The target was a zinc-finger domain from Nitrosocosmicus, of the kind found in ubiquitin hydrolases and other proteins.

Target sequence: MSKNDQQGQCEHIVQADLKRSGNTQGCEECEKTGSEWVHLRLCLTCGHVGCCDASRNKHGTKHFKDTMHPVIKSYEPGESWKWCFVDEIFAE

The starting binder was a 68-residue miniprotein: QPKISRRFQRYLKQAKTEDAIELLAKAIIKHLRRKKAAGELTSPDERRFYEEFKDDPELAKEFLRQLQ

Predicted starting complex, target first:
Amino acid sequence: MSKNDQQGQCEHIVQADLKRSGNTQGCEECEKTGSEWVHLRLCLTCGHVGCCDASRNKHGTKHFKDTMHPVIKSYEPGESWKWCFVDEIFAE
Amino acid sequence: QPKISRRFQRYLKQAKTEDAIELLAKAIIKHLRRKKAAGELTSPDERRFYEEFKDDPELAKEFLRQLQ
Repeated sequence: MSKNDQQGQCEHIVQADLKRSGNTQGCEECEKTGSEWVHLRLCLTCGHVGCCDASRNKHGTKHFKDTMHPVIKSYEPGESWKWCFVDEIFAE
Repeated sequence: QPKISRRFQRYLKQAKTEDAIELLAKAIIKHLRRKKAAGELTSPDERRFYEEFKDDPELAKEFLRQLQ
């Protein structure tokens, strides 16, 4: 009953473009420098693809800090979760 | 002894990296903090999770990892 409250309380996730495609196949910044990543995150505002915080460079979080775009989705096969950096809500 | 809800258990199965587990831990704690402020934190399991982890998200992350 109360489990859907977390998603419904975050307007950023409600307004996010859930069909947004990624602008690059891999981490945009890592591809430019030849760096490696662990997993990828997709910005649902602008399509930026950045590496996760388990990666050395953490470009997904850096992109949030630079743009304040609030919501990412996992960009990995078999993962459907989203994260709102602003409200700190994990959602499906 | 602490338990998490079935919805959070399903999210945990998708959390394939340490950073995803950390995000989930923060989300659970924030969710339970909101319930406590609203007077809705009545489940013994949720109350134990909150009291044990409310000030220690790193411990919450480790607990969640062990549930996987």

The site combined the target's strand residues Arg41, Trp83 and Glu88 through Glu92 with loops carrying His39, Asp53 and Trp81. The binder faced it with helix 1, helix 2 and the loop between them. All structures and binding changes here were computed by a model, not measured.

The first design made Ala27→Ser in helix 2, where alanine had rested against the target's Phe90. According to the model, this likely enhanced binding, and it was kept. Serine still touched Phe90, added the target's Ile89, and hydrogen-bonded to its Gln6 and Phe90 backbone. A small hydroxyl apparently supplied polar contacts without crowding the strand.

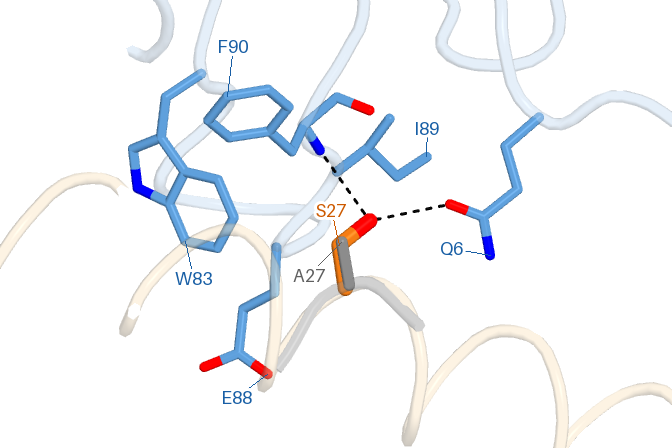
Ala27→Ser near the target's Gln6, Ile89 and Phe90, with the old side chain gray, the new one orange and target residues blue. In every panel, a dashed line is a polar contact in that particular model; the description keeps to bonds found in a majority of the models.

Leu23→Val shortened a helix 2 side chain that lay against the target's Trp81 and Trp83. This variant was predicted to be a much weaker binder than the best design so far, and no reliable pose emerged. Valine may have been too short to reach the target, and its branching near the backbone also suits helices poorly.

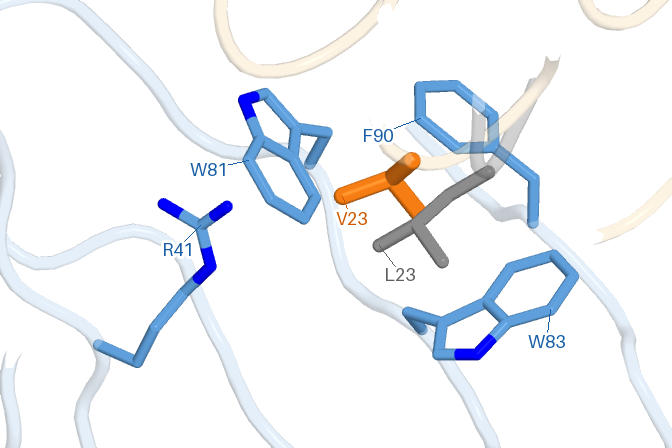
Leu23→Val beside the target's Trp81, Trp83 and Phe90.

Arg10→Gln, in helix 1, replaced an arginine salt-bridged to the target's Glu92. I read the prediction as a gain for binding, and the substitution was carried forward. Glutamine made no lasting target contact, but the binder's Gln14 now packed against Glu92, and its Thr17 exchanged the target's Arg41 for Glu76 and Glu79. The salt bridge was evidently dispensable, though these shifts did not clearly explain the gain.

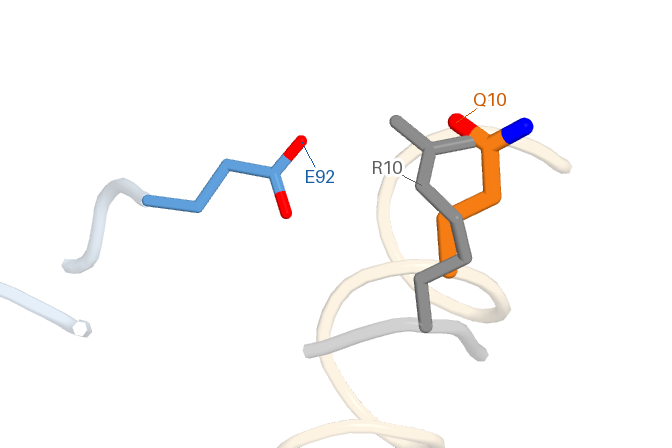
Arg10→Gln with the target's Glu92.

Leu24→Met altered another helix 2 residue resting on the target's Phe90. The modelled interface was likely worse than that of the best design so far. Methionine kept that contact, while the binder's Arg34 lost a hydrogen bond and its Lys26 gained a salt bridge. Perhaps the more flexible chain fitted the ring less snugly.

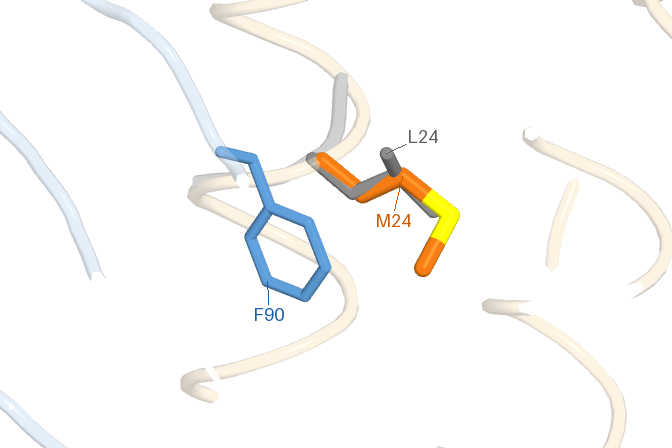
Leu24→Met against the target's Phe90.

Asp19→Lys reversed a helix 2 charge that paired with the target's Arg41, beside its Cys52 and Trp81. By the model's account, this likely diminished binding greatly. The complex could not be placed with confidence, plausibly because a salt bridge had given way to two positive charges facing each other.

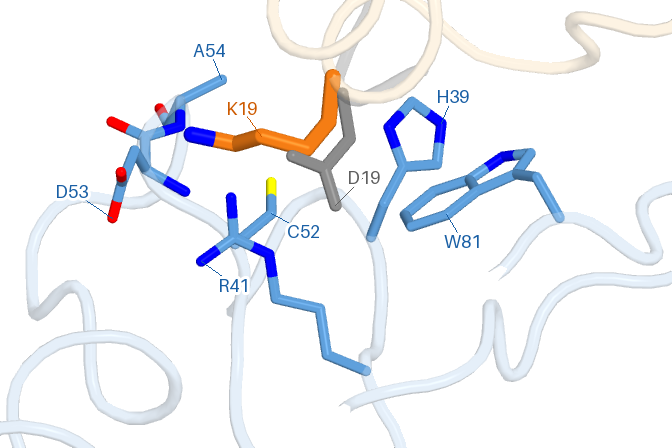
Asp19→Lys, laid onto the earlier design's pose, near the target's Arg41, Cys52 and Asp53.

The next design combined Lys16→Leu with Asp19→Glu. The loop lysine had touched the target's Gly78 and Glu79, and the aspartate had paired with its Arg41. The variant was expected to bind far more weakly, again without a dependable pose. Glutamate preserved the charge, so its extra length may have mattered, but losing a lysine beside an acidic loop could also have been responsible.

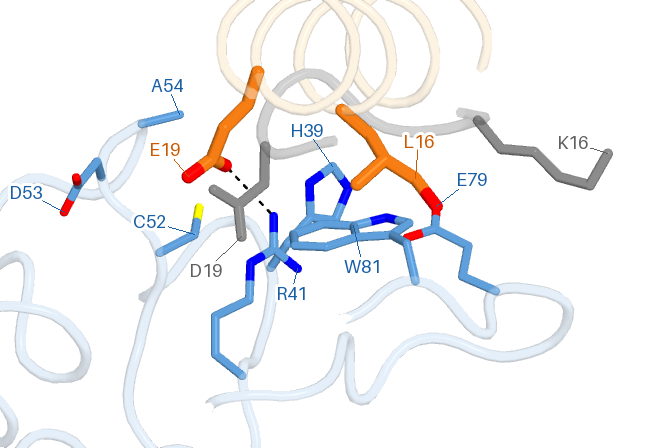
Asp19→Glu and Lys16→Leu with the target's Arg41, Asp53 and Glu79.

Arg7→Thr in helix 1 came with Thr17→Gln in the loop. The arginine had touched the target's Gln7, and the threonine its His39, Glu76 and Glu79. I took the prediction as a large loss for binding. Thr7 met the target's Asn4 and Gln17 hydrogen-bonded to its His39, Arg41 and Glu79, but the binder's Lys16 lost hold of Glu79. A longer residue may have displaced the loop, although neither substitution was isolated.

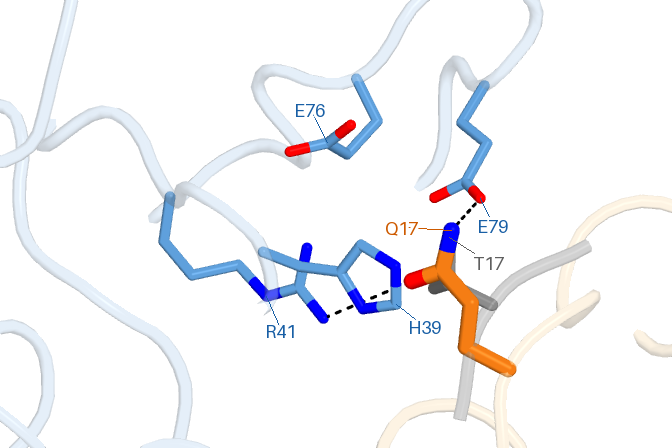
Thr17→Gln among the target's His39, Arg41, Glu76 and Glu79.

Lys26→Tyr changed a helix 2 residue that only grazed the target's Asp53 and Trp83. The computed interface was likely far worse than that of the best design so far. Tyrosine merely brushed Trp83, and the binder shifted, trading several loop contacts for hydrogen bonds elsewhere. The ring apparently offered too little to replace a positive charge near Asp53.

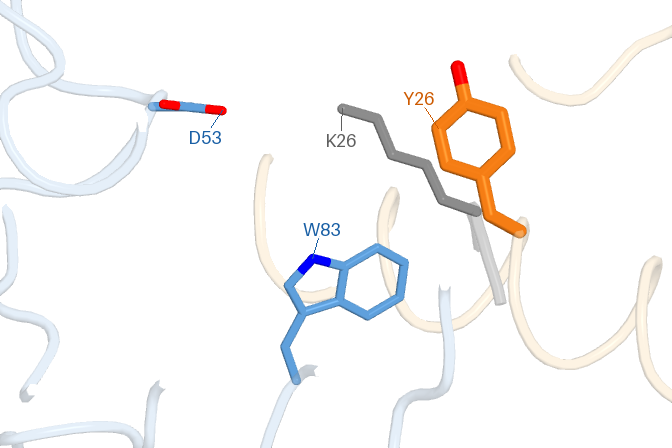
Lys26→Tyr near the target's Asp53 and Trp83.

Tyr11→Ser and Glu18→Thr were made together. The helix 1 tyrosine had covered the target's Phe90, Ala91 and Glu92, while the helix 2 glutamate hardly reached its His39. The model suggested sharply diminished binding. Ser11 retained only Phe90, Thr18 stayed marginal, and the binder moved. Losing the broad ring was the likelier cause, though the pairing left this unproven.

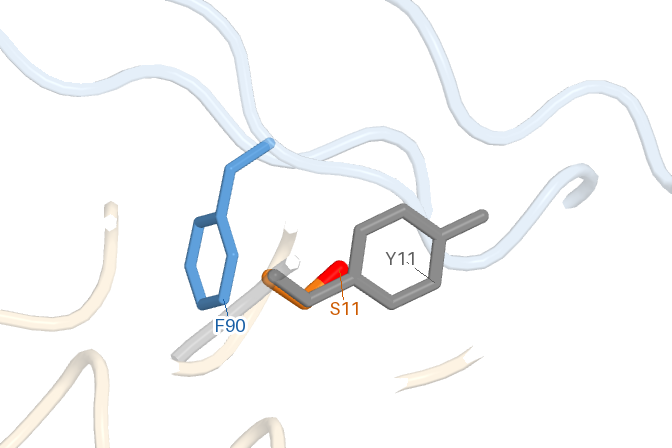
Tyr11→Ser by the target's Phe90, with the old binder laid onto the new pose.

Gln14→Met in helix 1 accompanied Arg34→Val in helix 2. Glutamine had lain against the target's Glu92, and arginine had hydrogen-bonded to its Asp87 backbone. This was a much weaker predicted binder than the best design so far. Methionine touched the target's Ser80, Trp81 and Glu92, but valine made no consistent contact and the binder's Thr17 lost bonds to Glu79. Added packing seemingly could not offset the missing polar interactions.

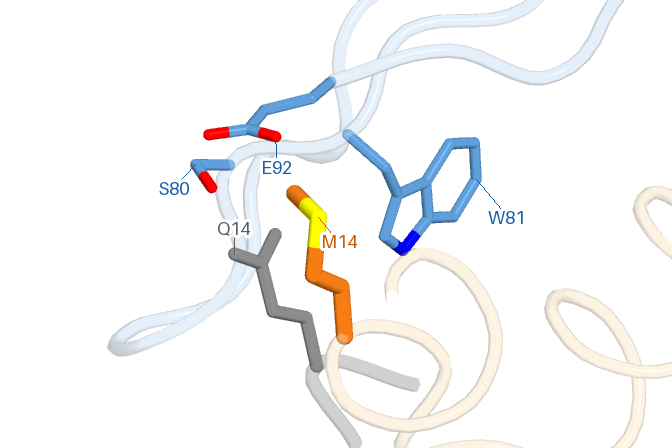
Gln14→Met beside the target's Ser80, Trp81 and Glu92.

Arg7→Lys was then paired with Leu23→Lys. The arginine had touched the target's Gln7, and the leucine its Trp81, Trp83 and Phe90. As I saw it, the prediction was a gain for binding, and both were kept. Lys7 only skimmed the target, whereas Lys23 lay against Trp83 and formed a salt bridge with Asp53. The binder's Gln14 and Thr17 also gained hydrogen bonds. Unlike valine, lysine could probably span the aromatic surface and deliver a charge beyond it, although the credit belonged to the pair.

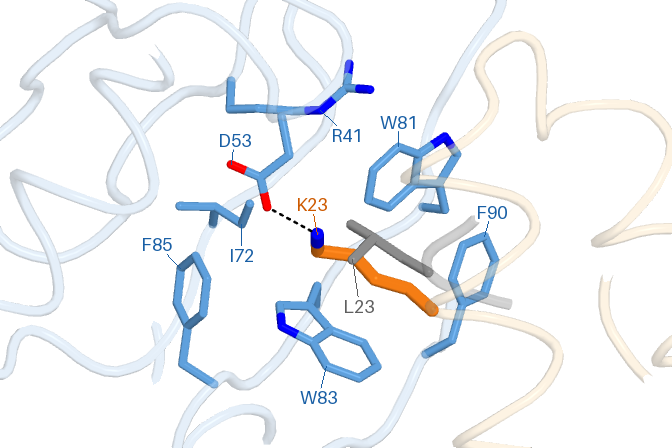
Leu23→Lys with the target's Asp53, Trp81, Trp83 and Phe90.

Tyr11→Lys replaced the ring lying across the target's Gln7, Phe90, Ala91 and Glu92. The predicted interface was likely far worse than that of the best design so far, with no trustworthy pose. A narrow, flexible chain presumably could not replace tyrosine's flat surface, even with an acidic partner nearby.

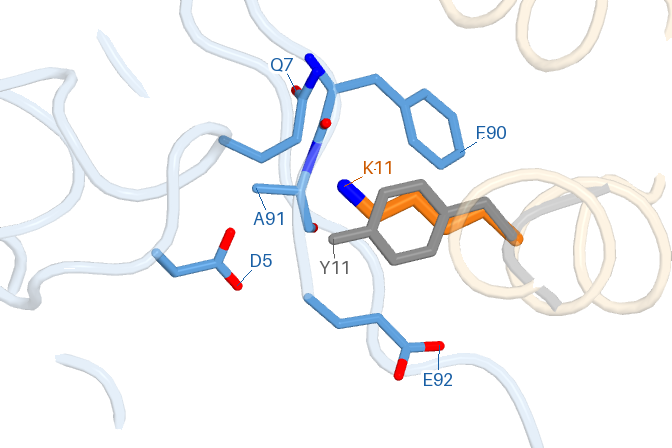
Tyr11→Lys, laid onto the earlier design's pose, near the target's Gln7, Phe90 and Glu92.

Thr17→His changed the loop residue that now touched the target's His39 and hydrogen-bonded to its Arg41. From what the model said, this likely diminished binding. Histidine kept His39 but bonded to the target's Glu79 instead of Arg41, and the binder's Gln14 lost a bond to Trp81. As with glutamine, extra bulk may have unsettled the loop.

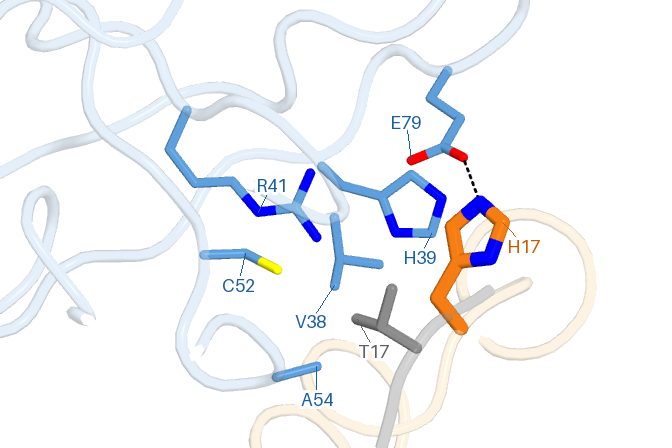
Thr17→His among the target's His39, Arg41 and Glu79.

Tyr11→Phe and Gln14→His both altered helix 1. Tyrosine had spanned the target's Gln7 and Phe90 through Glu92, while glutamine hydrogen-bonded to its Glu92 and the backbone of Ser80 and Trp81. The variant was computed to be a far weaker binder. Phe11 lost Gln7 and Ala91, and His14 held only Glu92. Either the missing hydroxyl or the broken hydrogen-bond network could have accounted for it.

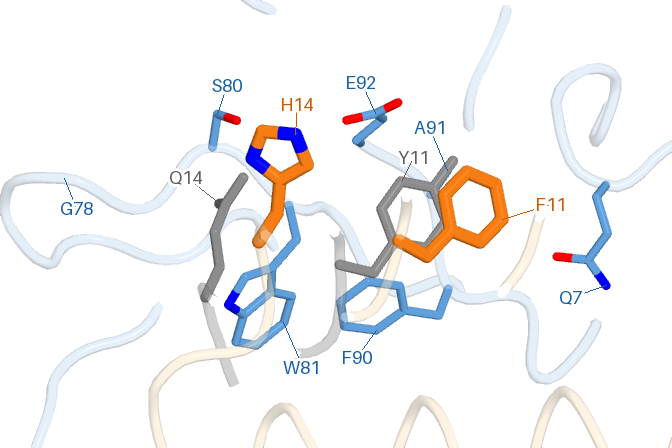
Gln14→His and Tyr11→Phe near the target's Ser80, Trp81, Phe90 and Glu92.

Gln14→Leu changed that glutamine alone, with its bonds to the target's Ser80, Trp81 and Glu92. I read this prediction as a heavy loss for binding. Leucine simply rested on Glu92, and the binder's Phe8 and Ser27 lost contact with the target's Gln7. This suggested that the amide itself mattered, consistent with the methionine and histidine designs.

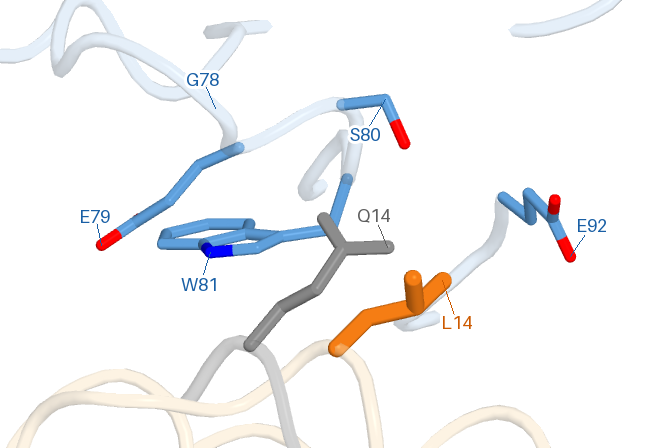
Gln14→Leu beside the target's Ser80, Trp81 and Glu92.

Phe8→Trp in helix 1 came with Thr17→Glu. Phenylalanine had touched the target's Gln7, and threonine its His39 and Arg41. The modelled interface was likely worse than that of the best design so far. Tryptophan found no stable contact, while glutamate formed a salt bridge with Arg41 but sat near the target's Glu79. Repulsion may have cancelled that benefit, though either substitution could have contributed.

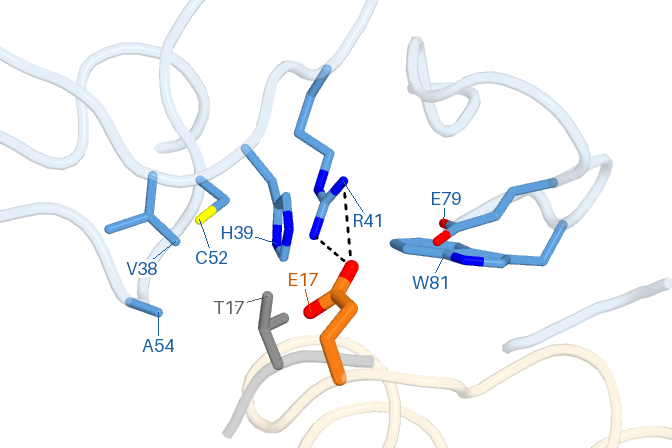
Thr17→Glu near the target's His39, Arg41 and Glu79.

Ser43→Glu changed a loop residue with no persistent target contact. The model indicated greatly diminished binding. Glutamate made no steady contact either, yet the binder's Gln14, Asp19 and Ser27 each lost a hydrogen bond. The effect was presumably indirect, and the contacts did not reveal its origin.

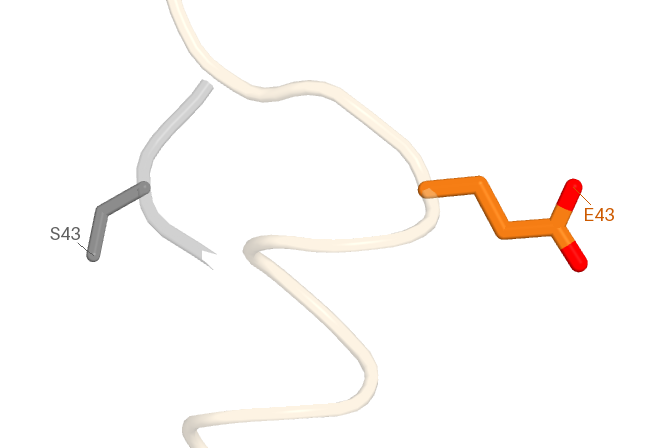
Ser43→Glu, with the old binder laid onto the new pose and no target residue close enough to draw.

The best design overall carried Arg7→Lys, Arg10→Gln, Leu23→Lys and Ala27→Ser. It was predicted to bind far better than the starting design, with a confidently modelled interface.

Final sequence: QPKISRKFQQYLKQAKTEDAIEKLAKSIIKHLRRKKAAGELTSPDERRFYEEFKDDPELAKEFLRQLQ

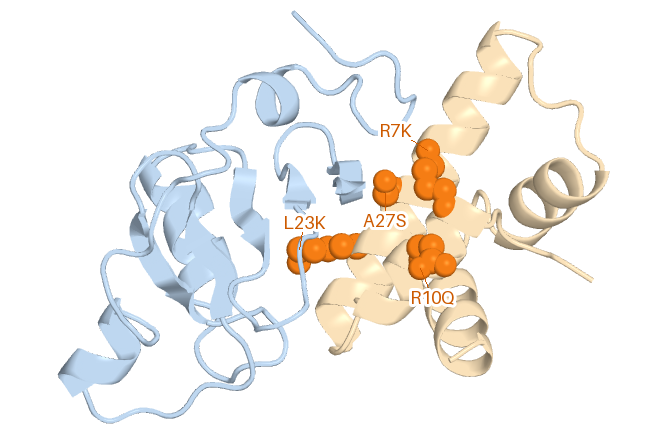
The final complex, with the target pale blue, the binder pale orange and side chains differing from the start as orange spheres.

The predictions favored a binder that covered the target's aromatic surface and made well-placed polar contacts around it. Along the strand bearing the target's Phe90, they preferred tyrosine at binder position 11, leucine at 24 and a small hydroxyl at 27. Position 14 called for glutamine, linking the target's Glu92 to its Ser80 and Trp81 backbone. Facing the target's Arg41, compact residues did best: threonine at 17 and aspartate at 19. Position 23 suited a long side chain, with lysine reaching past the target's Trp83 to Asp53, while position 10 needed no salt bridge.

The predictions argued against shortening position 23, reversing the charge at 19, enlarging 17, replacing the ring at 11 or the amide at 14, and putting tyrosine at 26. Even an acid at 43, away from the interface, was disfavored. New contacts seldom helped when they came at the expense of those around them.